The target was a transcription factor zinc-finger domain-containing protein from Actinomycetes. Its binding site combined a largely hydrophobic patch, formed by strands and neighbouring loops, with a leucine-rich helix and a few charged side chains.

Target sequence: MECPRCHQAALEKVQVTRFAIKIVKCPECDAIWPLDGVVGPLNFVQFQLFLDLLGESEMESPYEELGPL

The binder was a nanobody, with this starting sequence: EVQLQASGGGLVQPGGSLRLSCAASGITSDKYAISWYRQAPGKQREVVATIFSNGPPFYQDSVEGRFTISRDMAKNTVYLQMNSLKPEDTAVYFCNANVLLGRVYDYWGQGTQVTVSS

Folding the sequences together gives this model.
């Protein structure tokens, strides 16, 4: 599925390792969505803001790629 | 000043439901997250669900499909609807706010006990 925000990359499934949270992430613009949610152009969170607000902004390798959406 | 008041815990049987409430006041930033964390005896505190000031909610793997976090903007209250409860969900649940104002400030409410037992 093409990223609906930037239209530059295919979306991927990701596990945020420390939190055991699965998300959908664009590798180009870093927009994220919940895995079980609707993926749209306005209903996203920026991945760095997600990490910052969960207290993990300095975490090395914060996620593991699980494959394409 | 940011204040968080959590309530709604209790004792339920497996398969039952509870709704937790977190009344949040004093947040003056448009970039924040309100999260529910839980801590079971002998275990590390873990995030259960997070809702962002702008954006969709996110859930830990073990509760996805069973728990729903939501917000009533008029009441400044965040809810955690917990369905299909399991003994493994037994823990003290905490409401947390992280607020970005130049740097990230974190605030914690008091815990509310959830016990799932026969």
């Amino acid at each position: 599925m093409e990223c609906p925000r930037c239209h530059q990359a295919a979306l991927e499934k990701v596990q945020v390792t420390r939190f055991a949270i699965k998300i959908v992430k664009c590798p180009e613009c870093d927009a994220i969505w919940p895995l079980d949610g609707v993926v749209g152009p306005l209903n996203f969170v920026q991945f760095q803001l997600f990490l910052d607000l969960l207290g993990e902004s300095e975490m090395e390798s914060p996620y593991e790629e699980l494959g394409p959406l | 000043e940011v204040q968080l008041q959590a309530s709604g815990g209790g004792l339920v049987q497996p398969g039952g439901s509870l709704r937790l409430s977190c009344a949040a006041s004093g947040i003056t930033s448009d970039k924040y997250a309100i999260s529910w964390y839980r801590q079971a005896p002998g275990k590390q505190r873990e995030v259960v669900a997070t809702i962002f000031s702008n954006g969709p909610p996110f859930y830990q793997d073990s509760v996805e499909g069973r728990f729903t976090i939501s917000r009533d903007m008029a009441k400044n209250t965040v809810y955690l609807q917990m369905n299909s409860l399991k003994p493994e969900d037994t823990a003290v649940y905490f409401c947390n706010a992280n607020v970005l104002l130049g740097r990230v400030y974190d605030y914690w409410g008091q815990g509310t006990q959830v016990t799932v037992s026969s």

Residues are numbered sequentially along each chain, not by an antibody scheme. All structures and binding effects described here came from computation, and none was measured.

In the starting model, the binder's CDR2 covered the patch, with Phe58 lying against target Ile23, Ile32, Trp33, Pro34, Val45 and Phe50. On the target helix, Leu53 was surrounded by binder Ala33, Phe52, Asn98 and Val104. The binder's framework also took part: its Asp61 formed a salt bridge with target Lys22 and hydrogen bonds to target Gln15 and the backbone of Ala20 and Lys22. Each trial made one replacement in the running best binder, initially this starting design, and was judged against it.

Trial 1 changed phenylalanine 58 to tryptophan in CDR2 and was predicted to be severely damaging. Phenylalanine had nestled in the target's hydrophobic patch, whereas the variant could not be placed on the target with confidence. The larger double ring probably did not fit the available space.

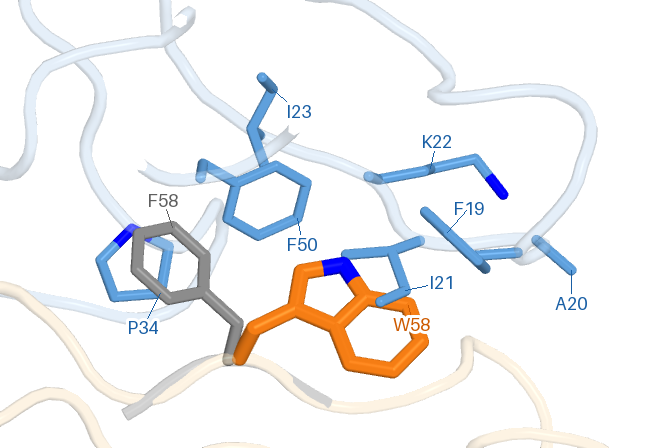
Phenylalanine 58 (gray) to tryptophan (orange), with the variant laid onto the earlier pose and target residues including Ile21, Ile23, Pro34 and Phe50 in blue. These views use one predicted model apiece and draw its polar contacts as dashes; the text follows the consensus of the predictions, so the two can differ.

In trial 2, valine 104 to histidine in CDR3 was predicted to be tolerated, with no real change. The side chain gave up contact with target Leu53 and met the adjacent Asp52 instead. This appeared to be an even exchange, and valine stayed.

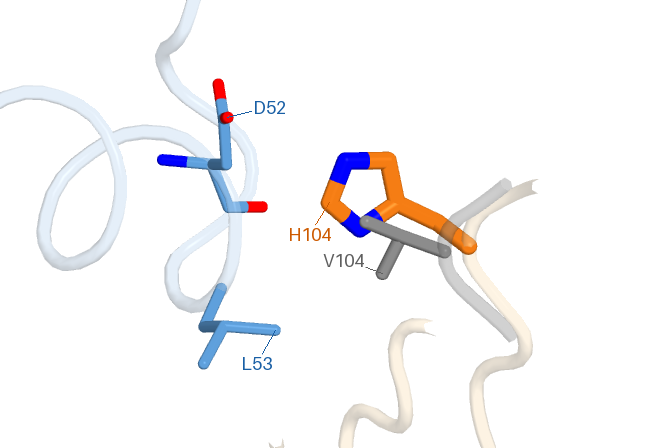
Valine 104 to histidine, beside target Asp52 and Leu53.

Trial 3, asparagine 98 to arginine in CDR3, was predicted to be advantageous. Asparagine had touched only target Leu53, hydrogen bonding to its backbone. Arginine extended along target Leu53, Leu54 and Gly55 and bonded to the backbone of Leu54, as binder Tyr37 now did too. The end of a helix exposes carbonyl oxygens, which plausibly suited a long, positively charged hydrogen bond donor. This variant became the running best.

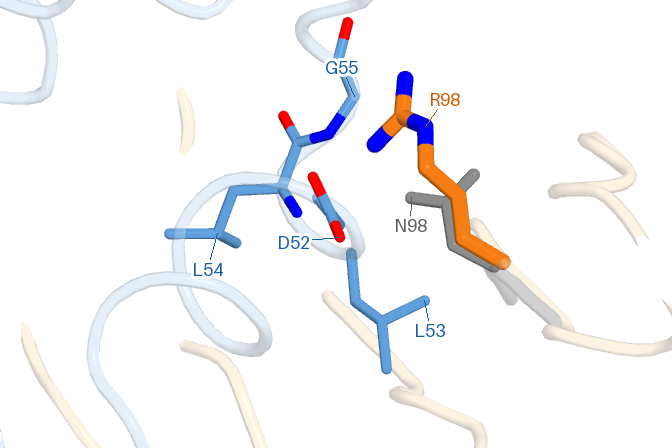
Asparagine 98 to arginine, with target Asp52, Leu53, Leu54 and Gly55.

For trial 4, proline 57 to leucine in CDR2, the prediction was neutral. Both residues only grazed target Pro34. Nearby, binder Asn54 gained a hydrogen bond to the backbone of target Phe44, and binder Pro56 and Phe58 reached target Val45 and Ile21, respectively. Binder Arg98, however, lost its packing against target Leu54, perhaps cancelling these gains. Leucine was not kept.

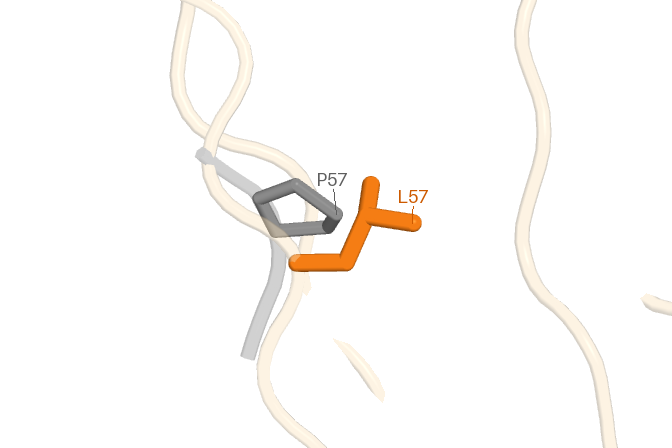
Proline 57 to leucine, with no target residue near enough to be drawn.

Changing lysine 31 to methionine in CDR1, in trial 5, was predicted to be damaging. Lysine had scarcely reached target Leu53, while methionine rested against target Leu49. The contacts did not explain the loss, but the trial showed that an added hydrophobic contact need not improve a design.

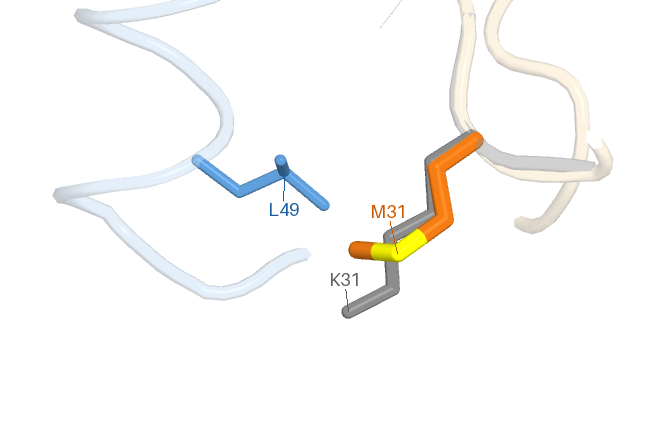
Lysine 31 to methionine, next to target Leu49.

Trial 6 took phenylalanine 52 to asparagine in CDR2, a replacement predicted to be damaging. The ring had lain against target Val45, Phe50 and Leu53, which the small polar amide hardly reached. Other contacts shifted in both directions, and binder Tyr37 lost its hydrogen bond. Leaving this nonpolar surface poorly covered was the likely cost.

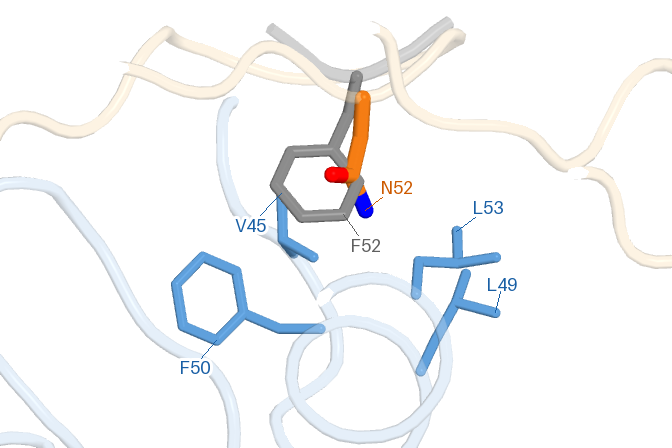
Phenylalanine 52 to asparagine, among target Val45, Leu49, Phe50 and Leu53.

In trial 7, proline 57 to lysine in CDR2 was predicted to be advantageous. Lysine itself only brushed target Pro34, but the neighbouring gains seen with leucine returned: binder Asn54 bonded to the backbone of target Phe44, and binder Pro56 and Phe58 met target Val45 and Ile21. This time binder Arg98 kept its packing. Removing proline may have let the loop settle, although the leucine result showed that removal alone was not enough. Lys57 joined Arg98 in the running best.

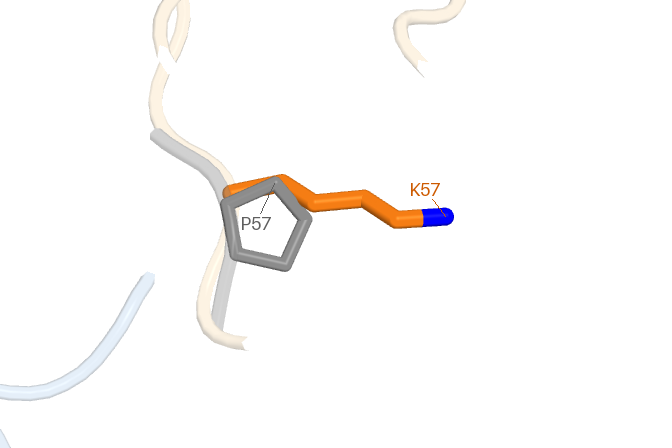
Proline 57 to lysine, with no target residue within drawing distance.

Trial 8 changed proline 56 to valine in CDR2 and was predicted to be tolerated, without benefit. Valine preserved proline's contacts with target Pro34 and Val45 and added Asn43, while binder Phe52 reached target Leu49. These additions apparently counted for little, and proline remained.

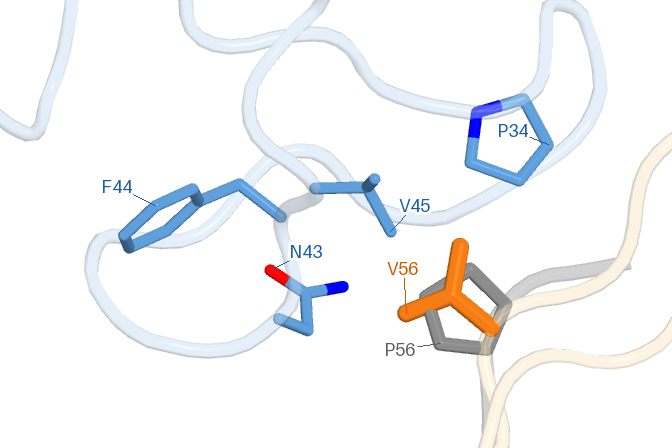
Proline 56 to valine, with target Pro34, Asn43, Phe44 and Val45.

Leucine 100 to lysine in CDR3, the replacement in trial 9, was predicted to be advantageous. Leucine had made only glancing contact with target Leu49 and Leu53. Lysine lay against target Leu49 and formed a salt bridge with Asp52, and elsewhere binder Asp61 gained packing against target Lys22. A hydrocarbon stem with a positive tip seemed well matched to a helix presenting a leucine near an acid. Lys100 was carried forward.

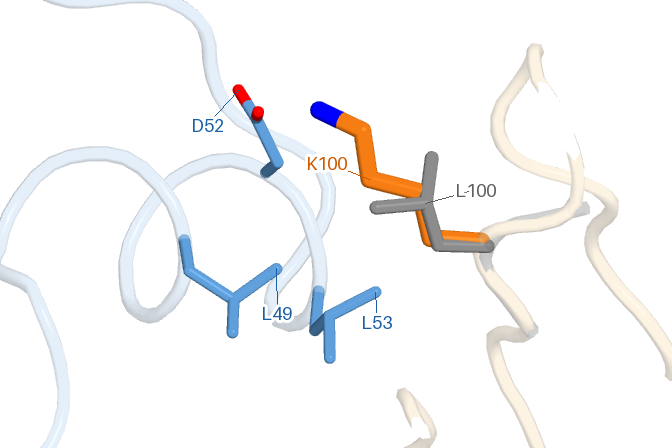
Leucine 100 to lysine, facing target Leu49, Asp52 and Leu53.

Trial 10, arginine 98 to lysine, was predicted to be damaging. In the running best, arginine's hydrogen bond now went to the backbone of target Leu53. Lysine kept the charge and the contacts with target Leu53, Leu54 and Gly55, but lacked that bond. This suggested that arginine's guanidinium group supplied hydrogen bonding that charge alone could not replace.

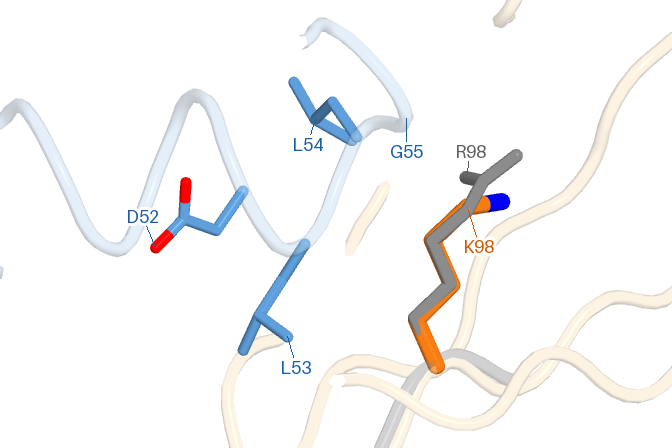
Arginine 98 to lysine, alongside target Asp52, Leu53, Leu54 and Gly55.

In trial 11, the prediction for phenylalanine 58 to methionine was strongly damaging. Methionine still touched target Ile23, Ile32, Pro34 and Phe50 but lost Ile21, Trp33 and Val45, and binder Arg98 lost its hydrogen bond. A flexible chain, though hydrophobic, apparently could not fill the patch as the flat ring had.

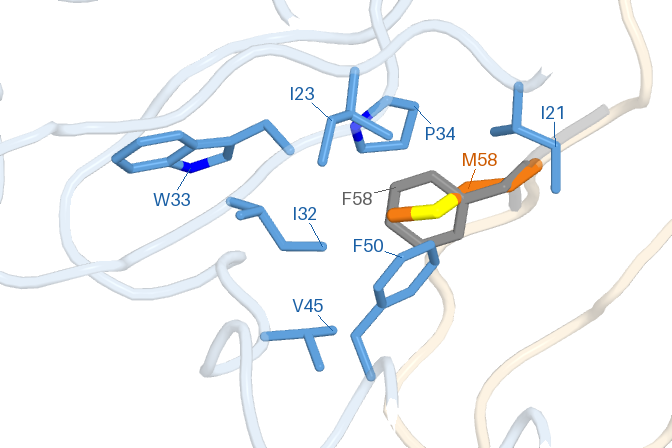
Phenylalanine 58 to methionine, amid target Ile21, Ile23, Ile32, Trp33, Pro34, Val45 and Phe50.

Trial 12 changed phenylalanine 58 to serine and was predicted to be severely damaging. No reliable bound arrangement emerged, so the new contacts were unknown. A small hydroxyl side chain would presumably have left empty most of the hydrophobic space that the ring had occupied.

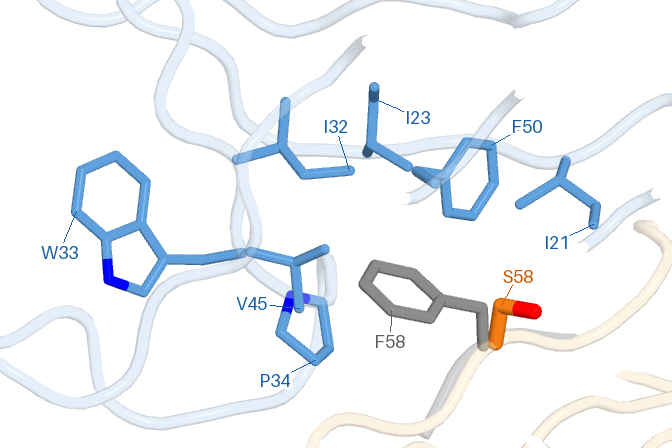
Phenylalanine 58 to serine, with the variant laid onto the earlier pose near target residues including Ile23, Ile32, Trp33 and Phe50.

Alanine 33 to phenylalanine in CDR1, in trial 13, was predicted to be highly damaging. Alanine's methyl group had sat directly against target Leu53, and with the ring in its place the binder could not be positioned confidently. There was probably too little room beside the helix.

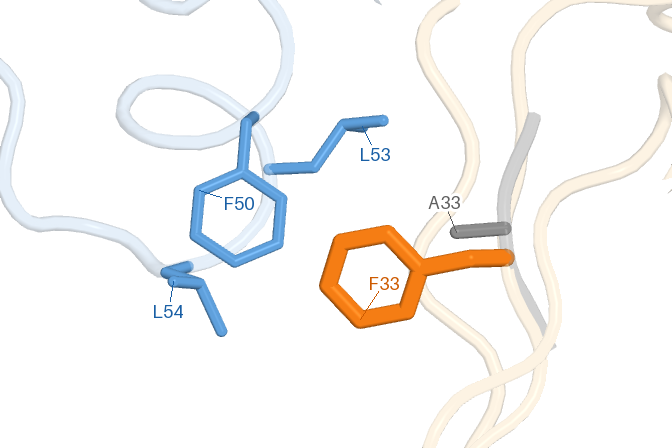
Alanine 33 to phenylalanine, near target Phe50, Leu53 and Leu54.

Trial 14 took arginine 98 to tryptophan, which was predicted to be very damaging. The indole met target Leu49, Asp52 and Leu53, giving up Leu54, Gly55 and the backbone hydrogen bond. Binder Tyr37 and Thr50 also lost target Leu54, although binder Val47 gained it, and binder Phe58 lost target Ile21. The bulky ring seemed to shift the wider interface.

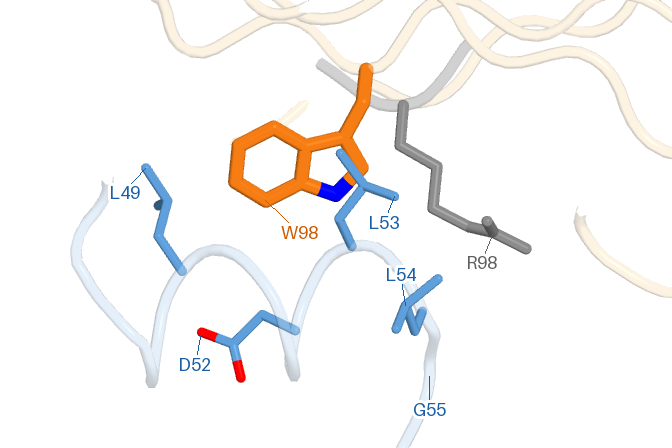
Arginine 98 to tryptophan, with target Leu49, Asp52, Leu53, Leu54 and Gly55.

In trial 15, alanine 33 to leucine was predicted to be strongly damaging. Leucine touched target Leu54 as well as Leu53, but binder Tyr37 lost its hydrogen bond and binder Arg98 no longer lay against target Leu54 and Gly55. Together with the phenylalanine result, this suggested that position 33 had to stay small for other binder residues to reach the helix.

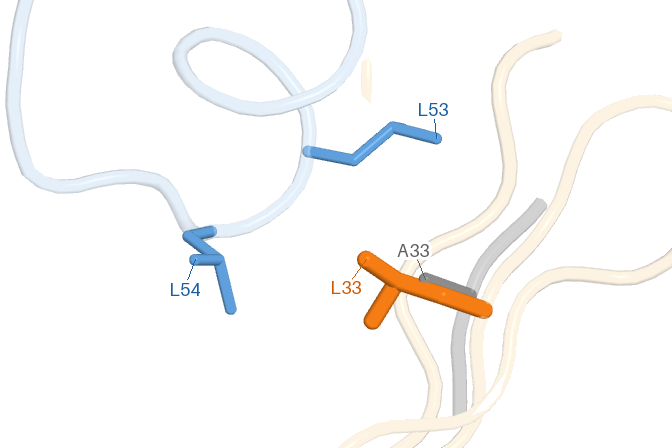
Alanine 33 to leucine, beside target Leu53 and Leu54.

For trial 16, arginine 98 to tyrosine, the predicted effect was severely damaging. Tyrosine kept a hydrogen bond to the backbone of target Leu53 and touched Asp52 and Leu53, but not Leu54 or Gly55. Binder Tyr37 moved its bond from target Leu54 to Leu53. Despite some gains elsewhere, binder Thr50 and Phe58 suffered the same losses as with tryptophan. The hydrogen bond thus seemed insufficient without arginine's shape and charge.

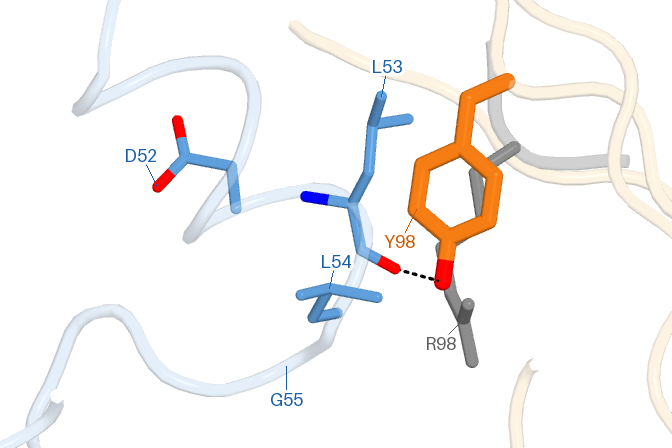
Arginine 98 to tyrosine, next to target Asp52, Leu53, Leu54 and Gly55.

Trial 17, tyrosine 59 to phenylalanine in CDR2, was predicted to be tolerated, leaving the design about level. Either ring only skimmed target Ala20, Ile21 and Lys22, so the hydroxyl probably contributed little. The running best kept tyrosine.

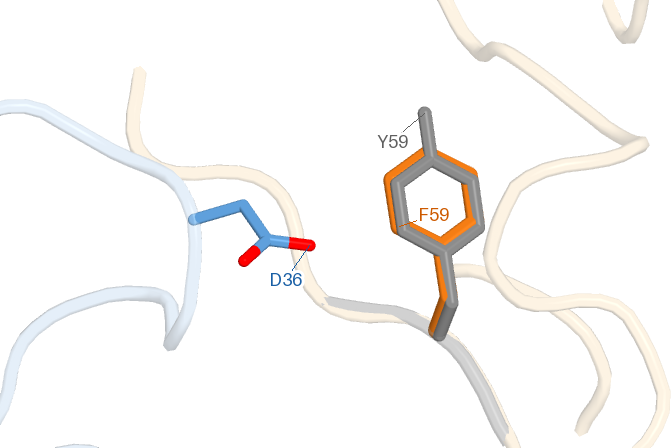
Tyrosine 59 to phenylalanine, with target Asp36.

Changing tyrosine 32 to methionine in CDR1, in trial 18, was predicted to be neutral. Neither side chain made more than marginal contact with target Leu53. A new contact between binder Lys31 and target Leu49 brought no evident benefit, and the replacement was not adopted.

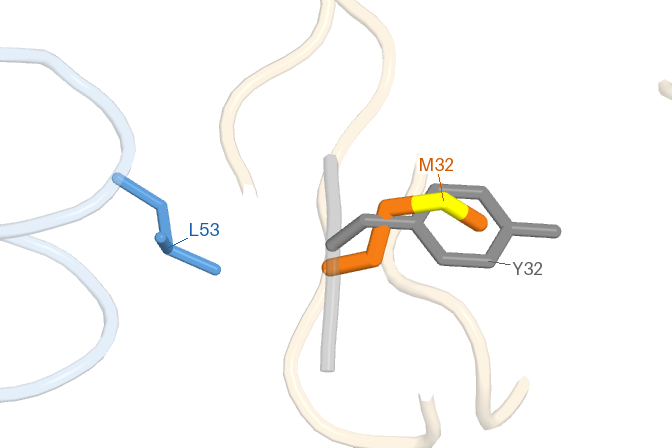
Tyrosine 32 to methionine, near target Leu53.

Trial 19 changed phenylalanine 58 to tyrosine and was predicted to be highly damaging. The ring kept its contacts across the patch except for target Val45, a small difference for so large an effect. A likely reason was the cost of burying a hydroxyl group in a close-fitting, nonpolar space without a hydrogen bond partner.

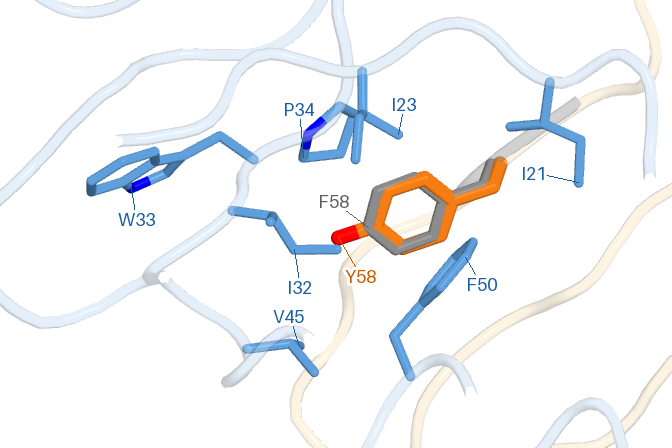
Phenylalanine 58 to tyrosine, among target Ile21, Ile23, Ile32, Trp33, Pro34, Val45 and Phe50.

The best design overall was the one from trial 9, which combined asparagine 98 to arginine, proline 57 to lysine and leucine 100 to lysine. It was predicted to be far better than the starting design, and its interface was modelled with confidence.

Final sequence: EVQLQASGGGLVQPGGSLRLSCAASGITSDKYAISWYRQAPGKQREVVATIFSNGPKFYQDSVEGRFTISRDMAKNTVYLQMNSLKPEDTAVYFCNARVKLGRVYDYWGQGTQVTVSS

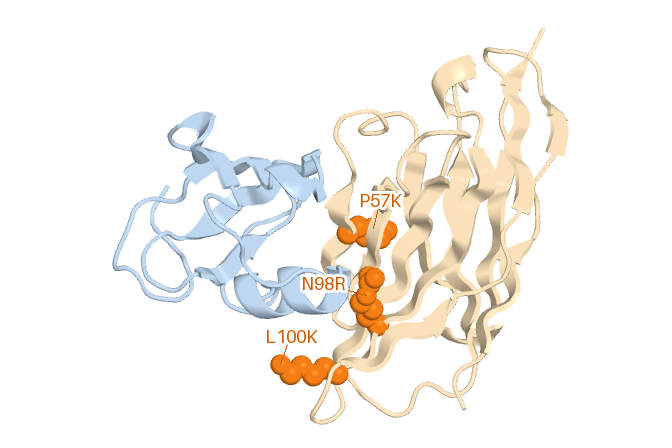
The whole final complex, with the target in pale blue, the binder in pale orange and the side chains that differ from the start as orange spheres.

Taken together, the predictions favored a binder that fitted the hydrophobic patch closely and met the helix with long, positive side chains. At the patch, binder position 58 called for phenylalanine, since larger, smaller, more flexible and more polar replacements all fared far worse. Position 52 did better with its hydrophobic ring than with a small amide, and lysine at 57 appeared to help through its neighbours. At the helix, the predictions favored binder Arg98 for packing and backbone hydrogen bonding, binder Lys100 to pair with target Asp52, and a small alanine at binder position 33 against target Leu53. The binder's framework residues Tyr37 and Asp61 supplied further polar contacts, though neither was tested by replacement.

The replacements tried at binder positions 32, 56, 59 and 104 made little difference. The changes to avoid were bulk at 33, aromatic rings or lysine at 98, methionine at 31, and loss of either phenylalanine at 52 or 58.